The target is a protein-tyrosine-phosphatase from Brochothrix, or possibly one domain of it.

Target sequence: MKMKMNLHNPFIKLEGAVNVRDLGNYVTTENRVTKSNRLIRGAALNDITAADKAKIYDELNIRQVIDFRTLAEIAELPNQRIEGVVDTNIAVMSDLGHGASLADIIAEVSKAPTSNAFLMEINRRLVIEETAQAGYRQFMQGLLATPDSATYWHCAAGKDRTGFGAALILKTLAVDNKTILRDYLLSNPGRAEENKRKLAEISASMPLEPAVYQAIKRGLEVNGHYILNALQTIDDNYGSTTDYLHEVIGFSENDINDFKQIYLK

The site was largely helical, spanning target residues Asn177 to Pro189 and Gly224 to Gln232, and was bordered by the N-terminus and the region around Asn116. The binder was an 83-residue minibinder that faced it with its second and third helices.

Starting binder sequence: MMTNLEKLKELYKEFKKLVENGEEDEELHNKIEDSIFIVMNQVLKEGANSEEAFDYLNEAFQALDWDEYEDFIEYMEKYLELV

The two are predicted to dock like this:
Amino acid sequence: MKMKMNLHNPFIKLEGAVNVRDLGNYVTTENRVTKSNRLIRGAALNDITAADKAKIYDELNIRQVIDFRTLAEIAELPNQRIEGVVDTNIAVMSDLGHGASLADIIAEVSKAPTSNAFLMEINRRLVIEETAQAGYRQFMQGLLATPDSATYWHCAAGKDRTGFGAALILKTLAVDNKTILRDYLLSNPGRAEENKRKLAEISASMPLEPAVYQAIKRGLEVNGHYILNALQTIDDNYGSTTDYLHEVIGFSENDINDFKQIYLK
Amino acid sequence: MMTNLEKLKELYKEFKKLVENGEEDEELHNKIEDSIFIVMNQVLKEGANSEEAFDYLNEAFQALDWDEYEDFIEYMEKYLELV
């Protein structure tokens, strides 16, 4: 995987989790830069190793893990415990959460193999539904309250629920929408080997029509359509991201300024 | 007065020549990236019949971001066949 000359490689290698990356080193529209080792996103931590736990605690200075998954998802694949780290569940979807299992992805994308509608709708609902709004409010308020250590937030795959959380952070920090799109799309290379492995397992266990195979592949990936539509939904329903931050997230202008002081250099 | 699509087509023609000649131009790279982003947002607003077009633009944007110019050209050609 090749990064552009003017970008740092944001990916962090863990043995037991994929799609792990730092939101540091993004340039804002105010010519400030996001701090490294403060805001880290990724997939679920159900398979992390002892070496991973040491890296999370000692190298990354993570003291909080925010789990966006439903209780059903957590019961199926509970995170490994990390001594000294607070693990907080903030479910941002009801019990009908997306992508909890591979079988669920296959079933949903197979219903409409040529359409992104399912994943589009999930991301639209993250903007407007009360459960999601309450969860992202709690998440963002928690980030404001933890100025001295790093936070890791995740869902199952670290792409959709996690990606909207990342977009809210970056919008608050005045990062532009093109950069937010670039960060969002990093889940595709960040999951490429895991997705390849999952597709190989599915193909080995059953024959797939080519259209169904491609639909499953799309369901395991992200599309810029999802995040840009979510941002458009904010504008359409609330007028602006600033209004969304005030009305839904509950940030005052002072809170936004404090957030920038914590996470920008 | 040029539409966003017409502007993208002109930038793509110029960028394709640059790639075929093995040349680099950071300013042109940034211009075509911005143009693709503008068209992606326009296609988003046009509704469900635009999903395939958006998907090709999305793949082109990713390929361009990673300097994968063969893939970029492939996806841009597929997009331009639709429009």

All structures and binding effects were computed with a model, not measured. Each variant was built on and compared with the baseline, the best design up to that point.

Relative to the starting design, Asp65Asn seemed to favor complex formation in the model. In helix 3, aspartate had formed a salt bridge with target Arg182, whereas asparagine only packed against it. The contacts did not explain why giving up a charge pair helped. This variant became the baseline.

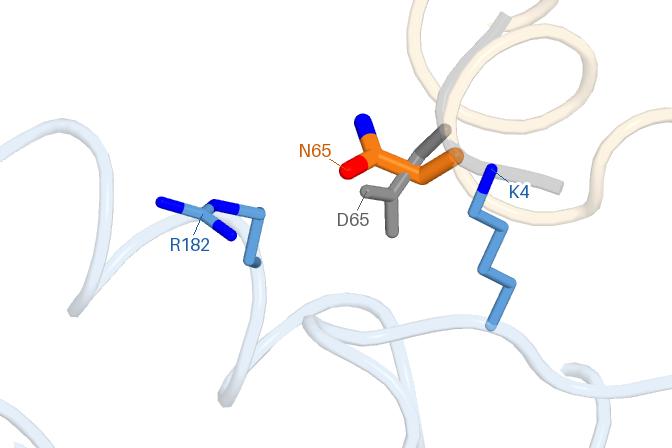
Asp65Asn near target Lys4 and Arg182, with the old side chain in gray, the new one in orange and target residues in blue. Only one of the repeated predictions is pictured each time, with dashes for its possible hydrogen bonds; only those that persist from model to model count as bonds in the text.

The Asn41His mutant was predicted to bind less avidly than the baseline. Asparagine, in helix 2, had grazed target Leu228, but histidine found no stable partner, and binder Phe37 and Phe54 also lost touch with that leucine. The polar ring may have fitted poorly beside this hydrophobic patch.

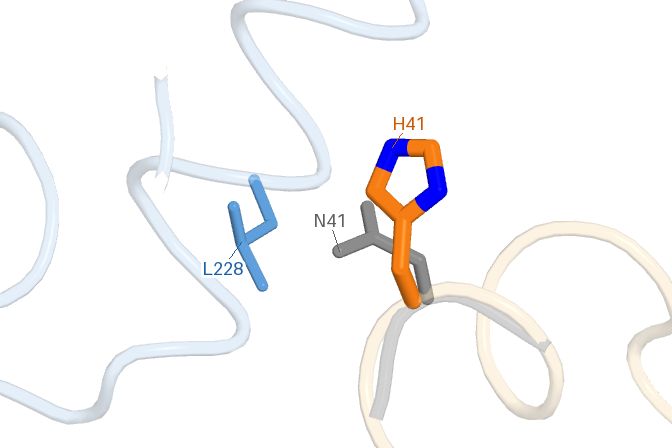
Asn41His beside target Leu228.

With Asp34Glu, Lys45Pro, Phe61Trp and Glu68Gln, predicted association deteriorated sharply. Glu34 kept the salt bridge to target Lys178, and Trp61 kept the phenylalanine's partners, while Gln68 no longer packed on target Met1. Pro45 reached target His225, but binder Phe37, Met40 and Leu44 all lost hydrophobic contacts. Proline may have distorted helix 2, although no substitution was tested separately.

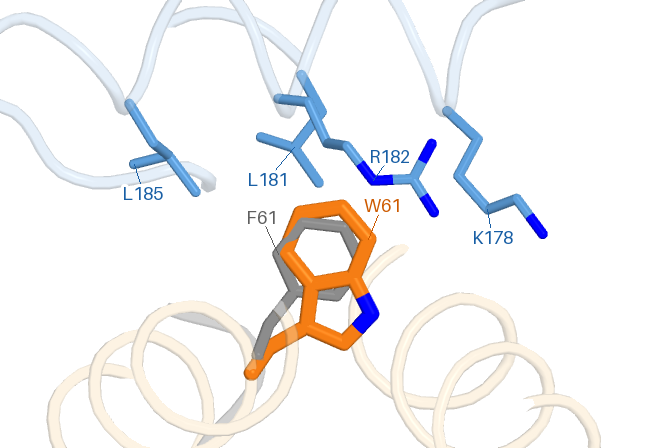
Phe61Trp among target Lys178, Leu181, Arg182 and Leu185.

Given Glu33Gln, Phe61Thr, Trp66Ala and Glu68Met, the variant was expected to fall far short of the baseline in binding. Gln33 lost the salt bridges to target Lys178 and Arg182. Phe61 had lain against both of these and target Leu181 and Leu185, but threonine only brushed Leu185. Ala66 gave up packing on target Met1 and Pro189, Met68 left Met1 as well, and the binder shifted. Removing a charge and two aromatic rings together probably left too little to anchor it.

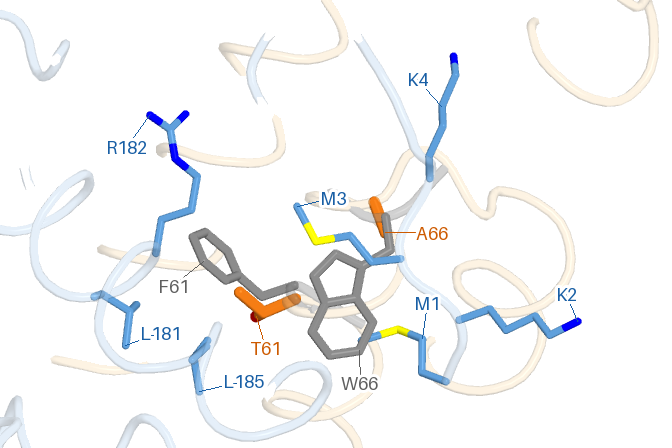
Trp66Ala and Phe61Thr near target Met1 to Lys4, Leu181, Arg182 and Leu185.

For the variant with Asp55Asn, Asn58Asp, Asn65Lys and Asp67Leu, predicted binding dropped steeply. Positions 55 and 58 kept their hydrogen bonds, while Leu67 lost contact with target Lys4. Lys65 placed a positive charge beside target Arg182, making repulsion a plausible cause, though not an isolated one. Binder Phe37 and Phe54 also came away from target Leu228.

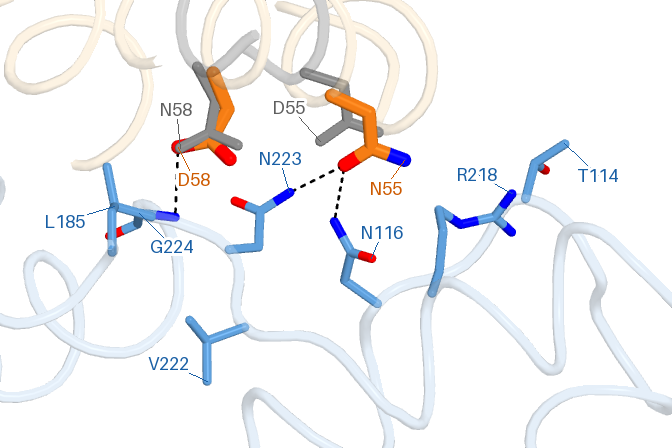
Asn58Asp and Asp55Asn near target Asn116, Asn223, Gly224 and their neighbors.

Relative to the baseline, Leu44Met seemed to leave modelled complex formation about the same. In helix 2, methionine kept the packing on target His225, Leu228 and Asn229 and extended to Gln232. Binder Met40 took up contact with Leu228 as Phe37 and Phe54 lost it, so gains and losses may have balanced. The baseline kept leucine.

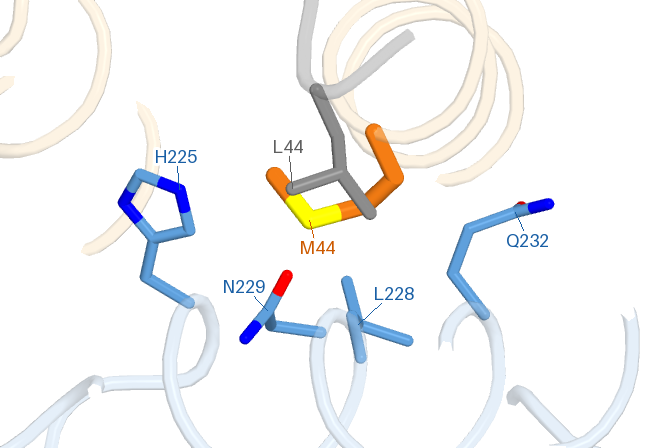
Leu44Met against target His225, Leu228, Asn229 and Gln232.

The Asp67Leu mutant was predicted to bind much as the baseline did. Both side chains at this loop position packed on target Lys4, suggesting that the contact did not need a negative charge. The substitution was not kept at this stage.

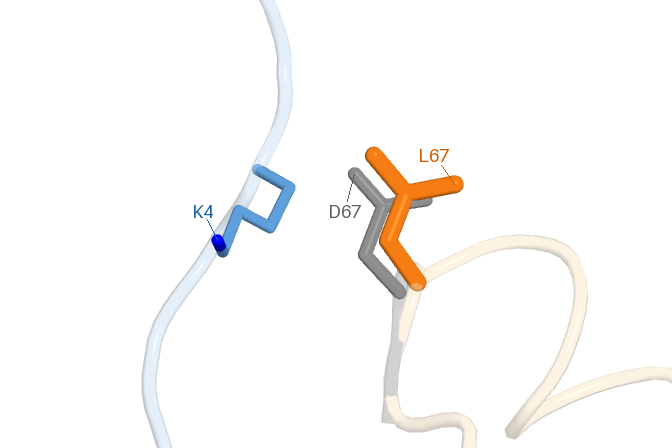
Asp67Leu beside target Lys4.

With His29Tyr, Gln42Glu, Asp55Asn and Asp67Leu, association seemed to improve in the model. Tyr29 packed on target Lys4, where histidine had no lasting contact in the baseline, and Leu67 now met target Met3 as well as Lys4. Asn55 preserved the hydrogen bonds to target Asn116 and Asn223, position 42 stayed off the interface, and binder Trp66 gained target Asn188. Fuller packing around the target's N-terminus may have helped, but Asp67Leu alone had been neutral and no single substitution could be credited. All four entered the baseline.

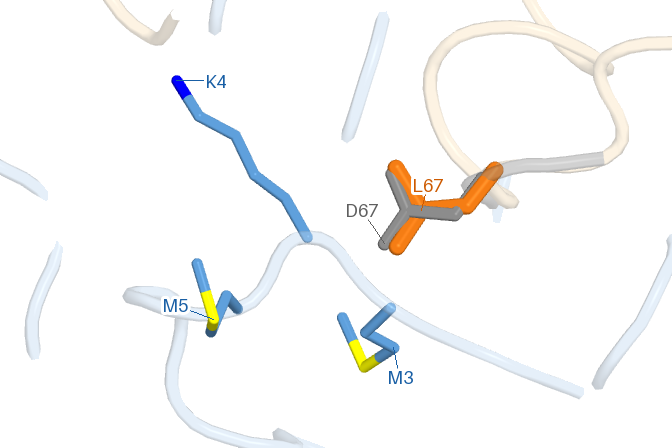
Asp67Leu beside target Met3, Lys4 and Met5.

Given Asn30Gln, Phe37Tyr, Leu44Ala and Leu67Arg, the variant was expected to bind less well than the baseline. Gln30 lost the hydrogen bond to target Lys4, and Arg67 lost the packing on target Met3 and Lys4. Neither Tyr37 nor the small Ala44 touched target Leu228, as their predecessors had. The cost may have been shared between the N-terminal contacts and the hydrophobic patch.

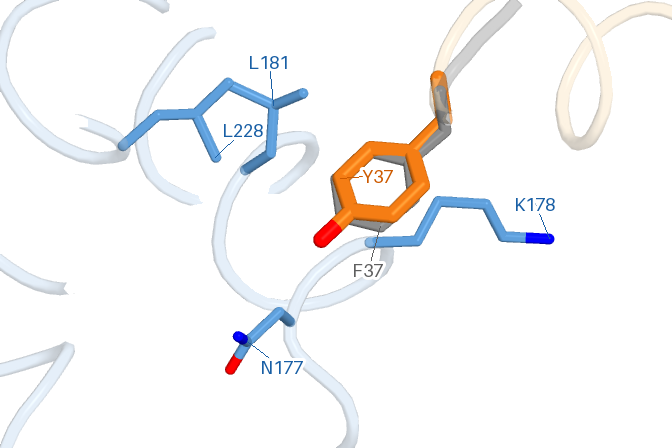
Phe37Tyr among target Asn177, Lys178, Leu181 and Leu228.

For the variant with Glu24Asp, Asn30Thr, Asp34Gly and Asn55Ala, binding was predicted to deteriorate greatly. Position 24 remained away from the target, but the other substitutions removed polar links to target Lys4, Lys178, and Asn116 and Asn223, respectively. Binder Glu51 also let go of Asn116. These combined losses probably mattered, and glycine may have loosened helix 2.

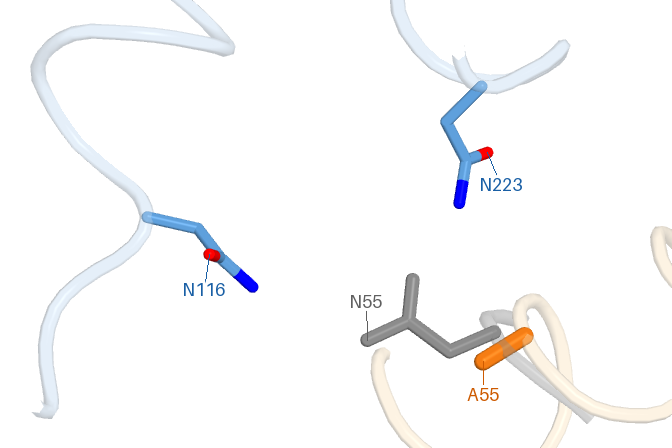
Asn55Ala near target Asn116 and Asn223.

Relative to the baseline, Tyr29Met, Met40Thr, Phe54Met and Glu68Arg together seemed to strongly disfavor the modelled complex. Met29 left target Lys4, and Thr40 traded target Leu181 for His225 and Leu228. Phe54 had covered target Gly224, His225 and Leu228, whereas methionine retained only His225. Position 68 had no stable contact either way. Binder Phe61 also lost part of its packing, suggesting that the smaller side chains supported the central interface poorly.

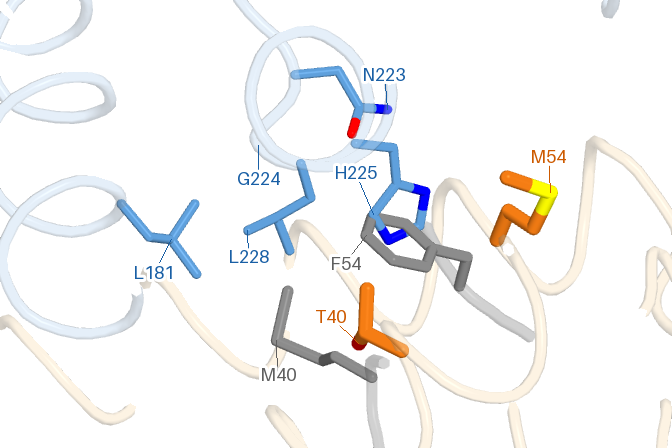
Phe54Met and Met40Thr near target Leu181, Asn223, Gly224, His225 and Leu228.

The mutant carrying Asn41Leu, Glu51Gln, Trp66Met and Leu67Met was expected to bind about as avidly as the baseline. Leu41 packed on target Leu228, which asparagine had only skimmed, and Gln51 added a hydrogen bond to the backbone of target Thr114. Met66 kept only target Pro189 of the tryptophan's partners, and Met67 exchanged target Met3 for Met5. These changes may have offset one another, and none was carried forward.

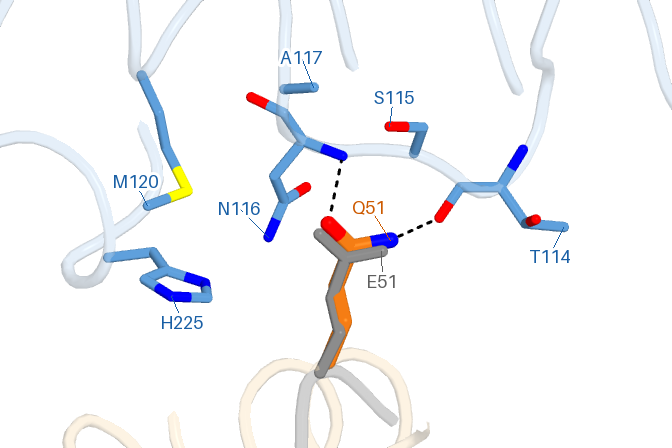
Glu51Gln near target Thr114 to Ala117, Met120 and His225.

With Glu24Asp, Leu44Met, Lys45Arg and Asn55His, predicted association weakened. Asp24 made no stable contact, while Met44 and Arg45 both packed on target Gln232. His55, however, lost the hydrogen bonds to target Asn116 and Asn223, and binder Phe54 and Trp66 shed contacts. Since Leu44Met had been neutral on an earlier baseline, position 55 was a likely, though unproven, source of the decline.

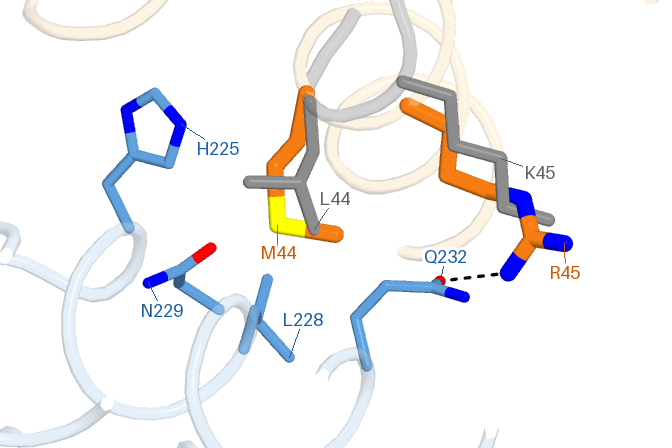
Leu44Met and Lys45Arg near target His225, Leu228, Asn229 and Gln232.

Given Asn30Asp, the variant was expected to roughly equal the baseline in binding. The hydrogen bond from helix 2 to target Lys4 became a salt bridge, which may have added little at the edge of the site, where water would compete. Asn30 was retained.

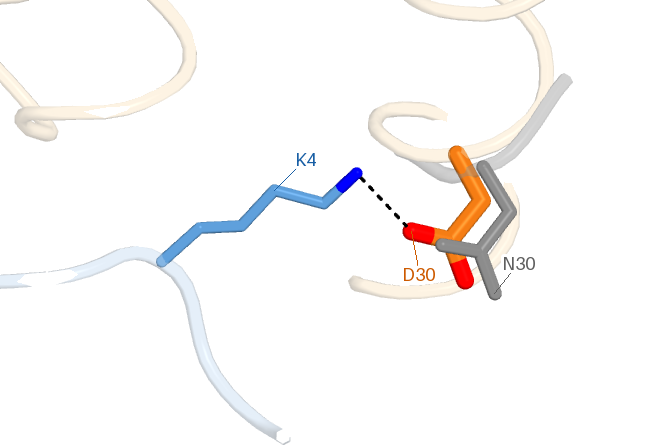
Asn30Asp beside target Lys4.

For the variant with Asp34Asn, Leu44Phe, Lys45Tyr and Leu67Glu, the model indicated that binding probably deteriorated. Phe44 added packing on target His225, Tyr45 had no lasting partner, and Glu67 moved from target Met3 and Lys4 to Met5. Asn34 lost the salt bridge to target Lys178, and binder Phe37 lost target Leu228. The missing charge pair was a plausible contributor, though it was not tested alone.

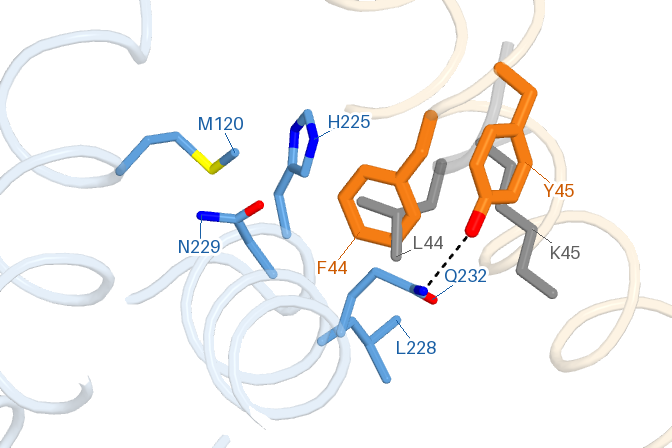
Leu44Phe and Lys45Tyr near target Met120, His225, Leu228, Asn229 and Gln232.

The best design overall carried His29Tyr, Gln42Glu, Asp55Asn, Asp65Asn and Asp67Leu. It was predicted to bind better than the starting design, and its interface was modelled with confidence.

Final binder sequence: MMTNLEKLKELYKEFKKLVENGEEDEELYNKIEDSIFIVMNEVLKEGANSEEAFNYLNEAFQALNWLEYEDFIEYMEKYLELV

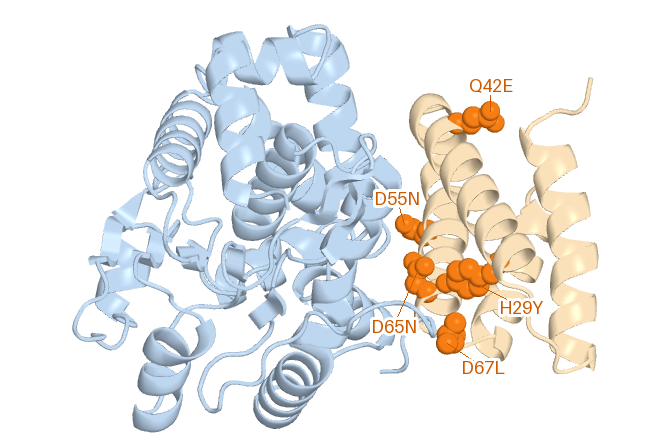
The final complex, with the target in pale blue, the binder in pale orange and side chains that differ from the start as orange spheres.

The predictions favored a hydrophobic center, with binder Phe37, Met40, Leu44, Phe54 and Phe61 covering target Leu181, Leu185, His225 and Leu228, and methionine tolerated at 44. Around it, they favored acidic residues at binder positions 33 and 34 facing target Lys178, neutral Asn65 beside target Arg182, and asparagine or aspartate at 55 for hydrogen bonds to target Asn116 and Asn223. Binder Tyr29, Asn30, Trp66 and Leu67 covered the target's N-terminus, with some latitude at 30, 66 and 67. The predictions argued against histidine at 41 and, on evidence from combined substitutions only, against shrinking the central side chains, removing those acids, placing lysine at 65, or putting proline or glycine in helix 2.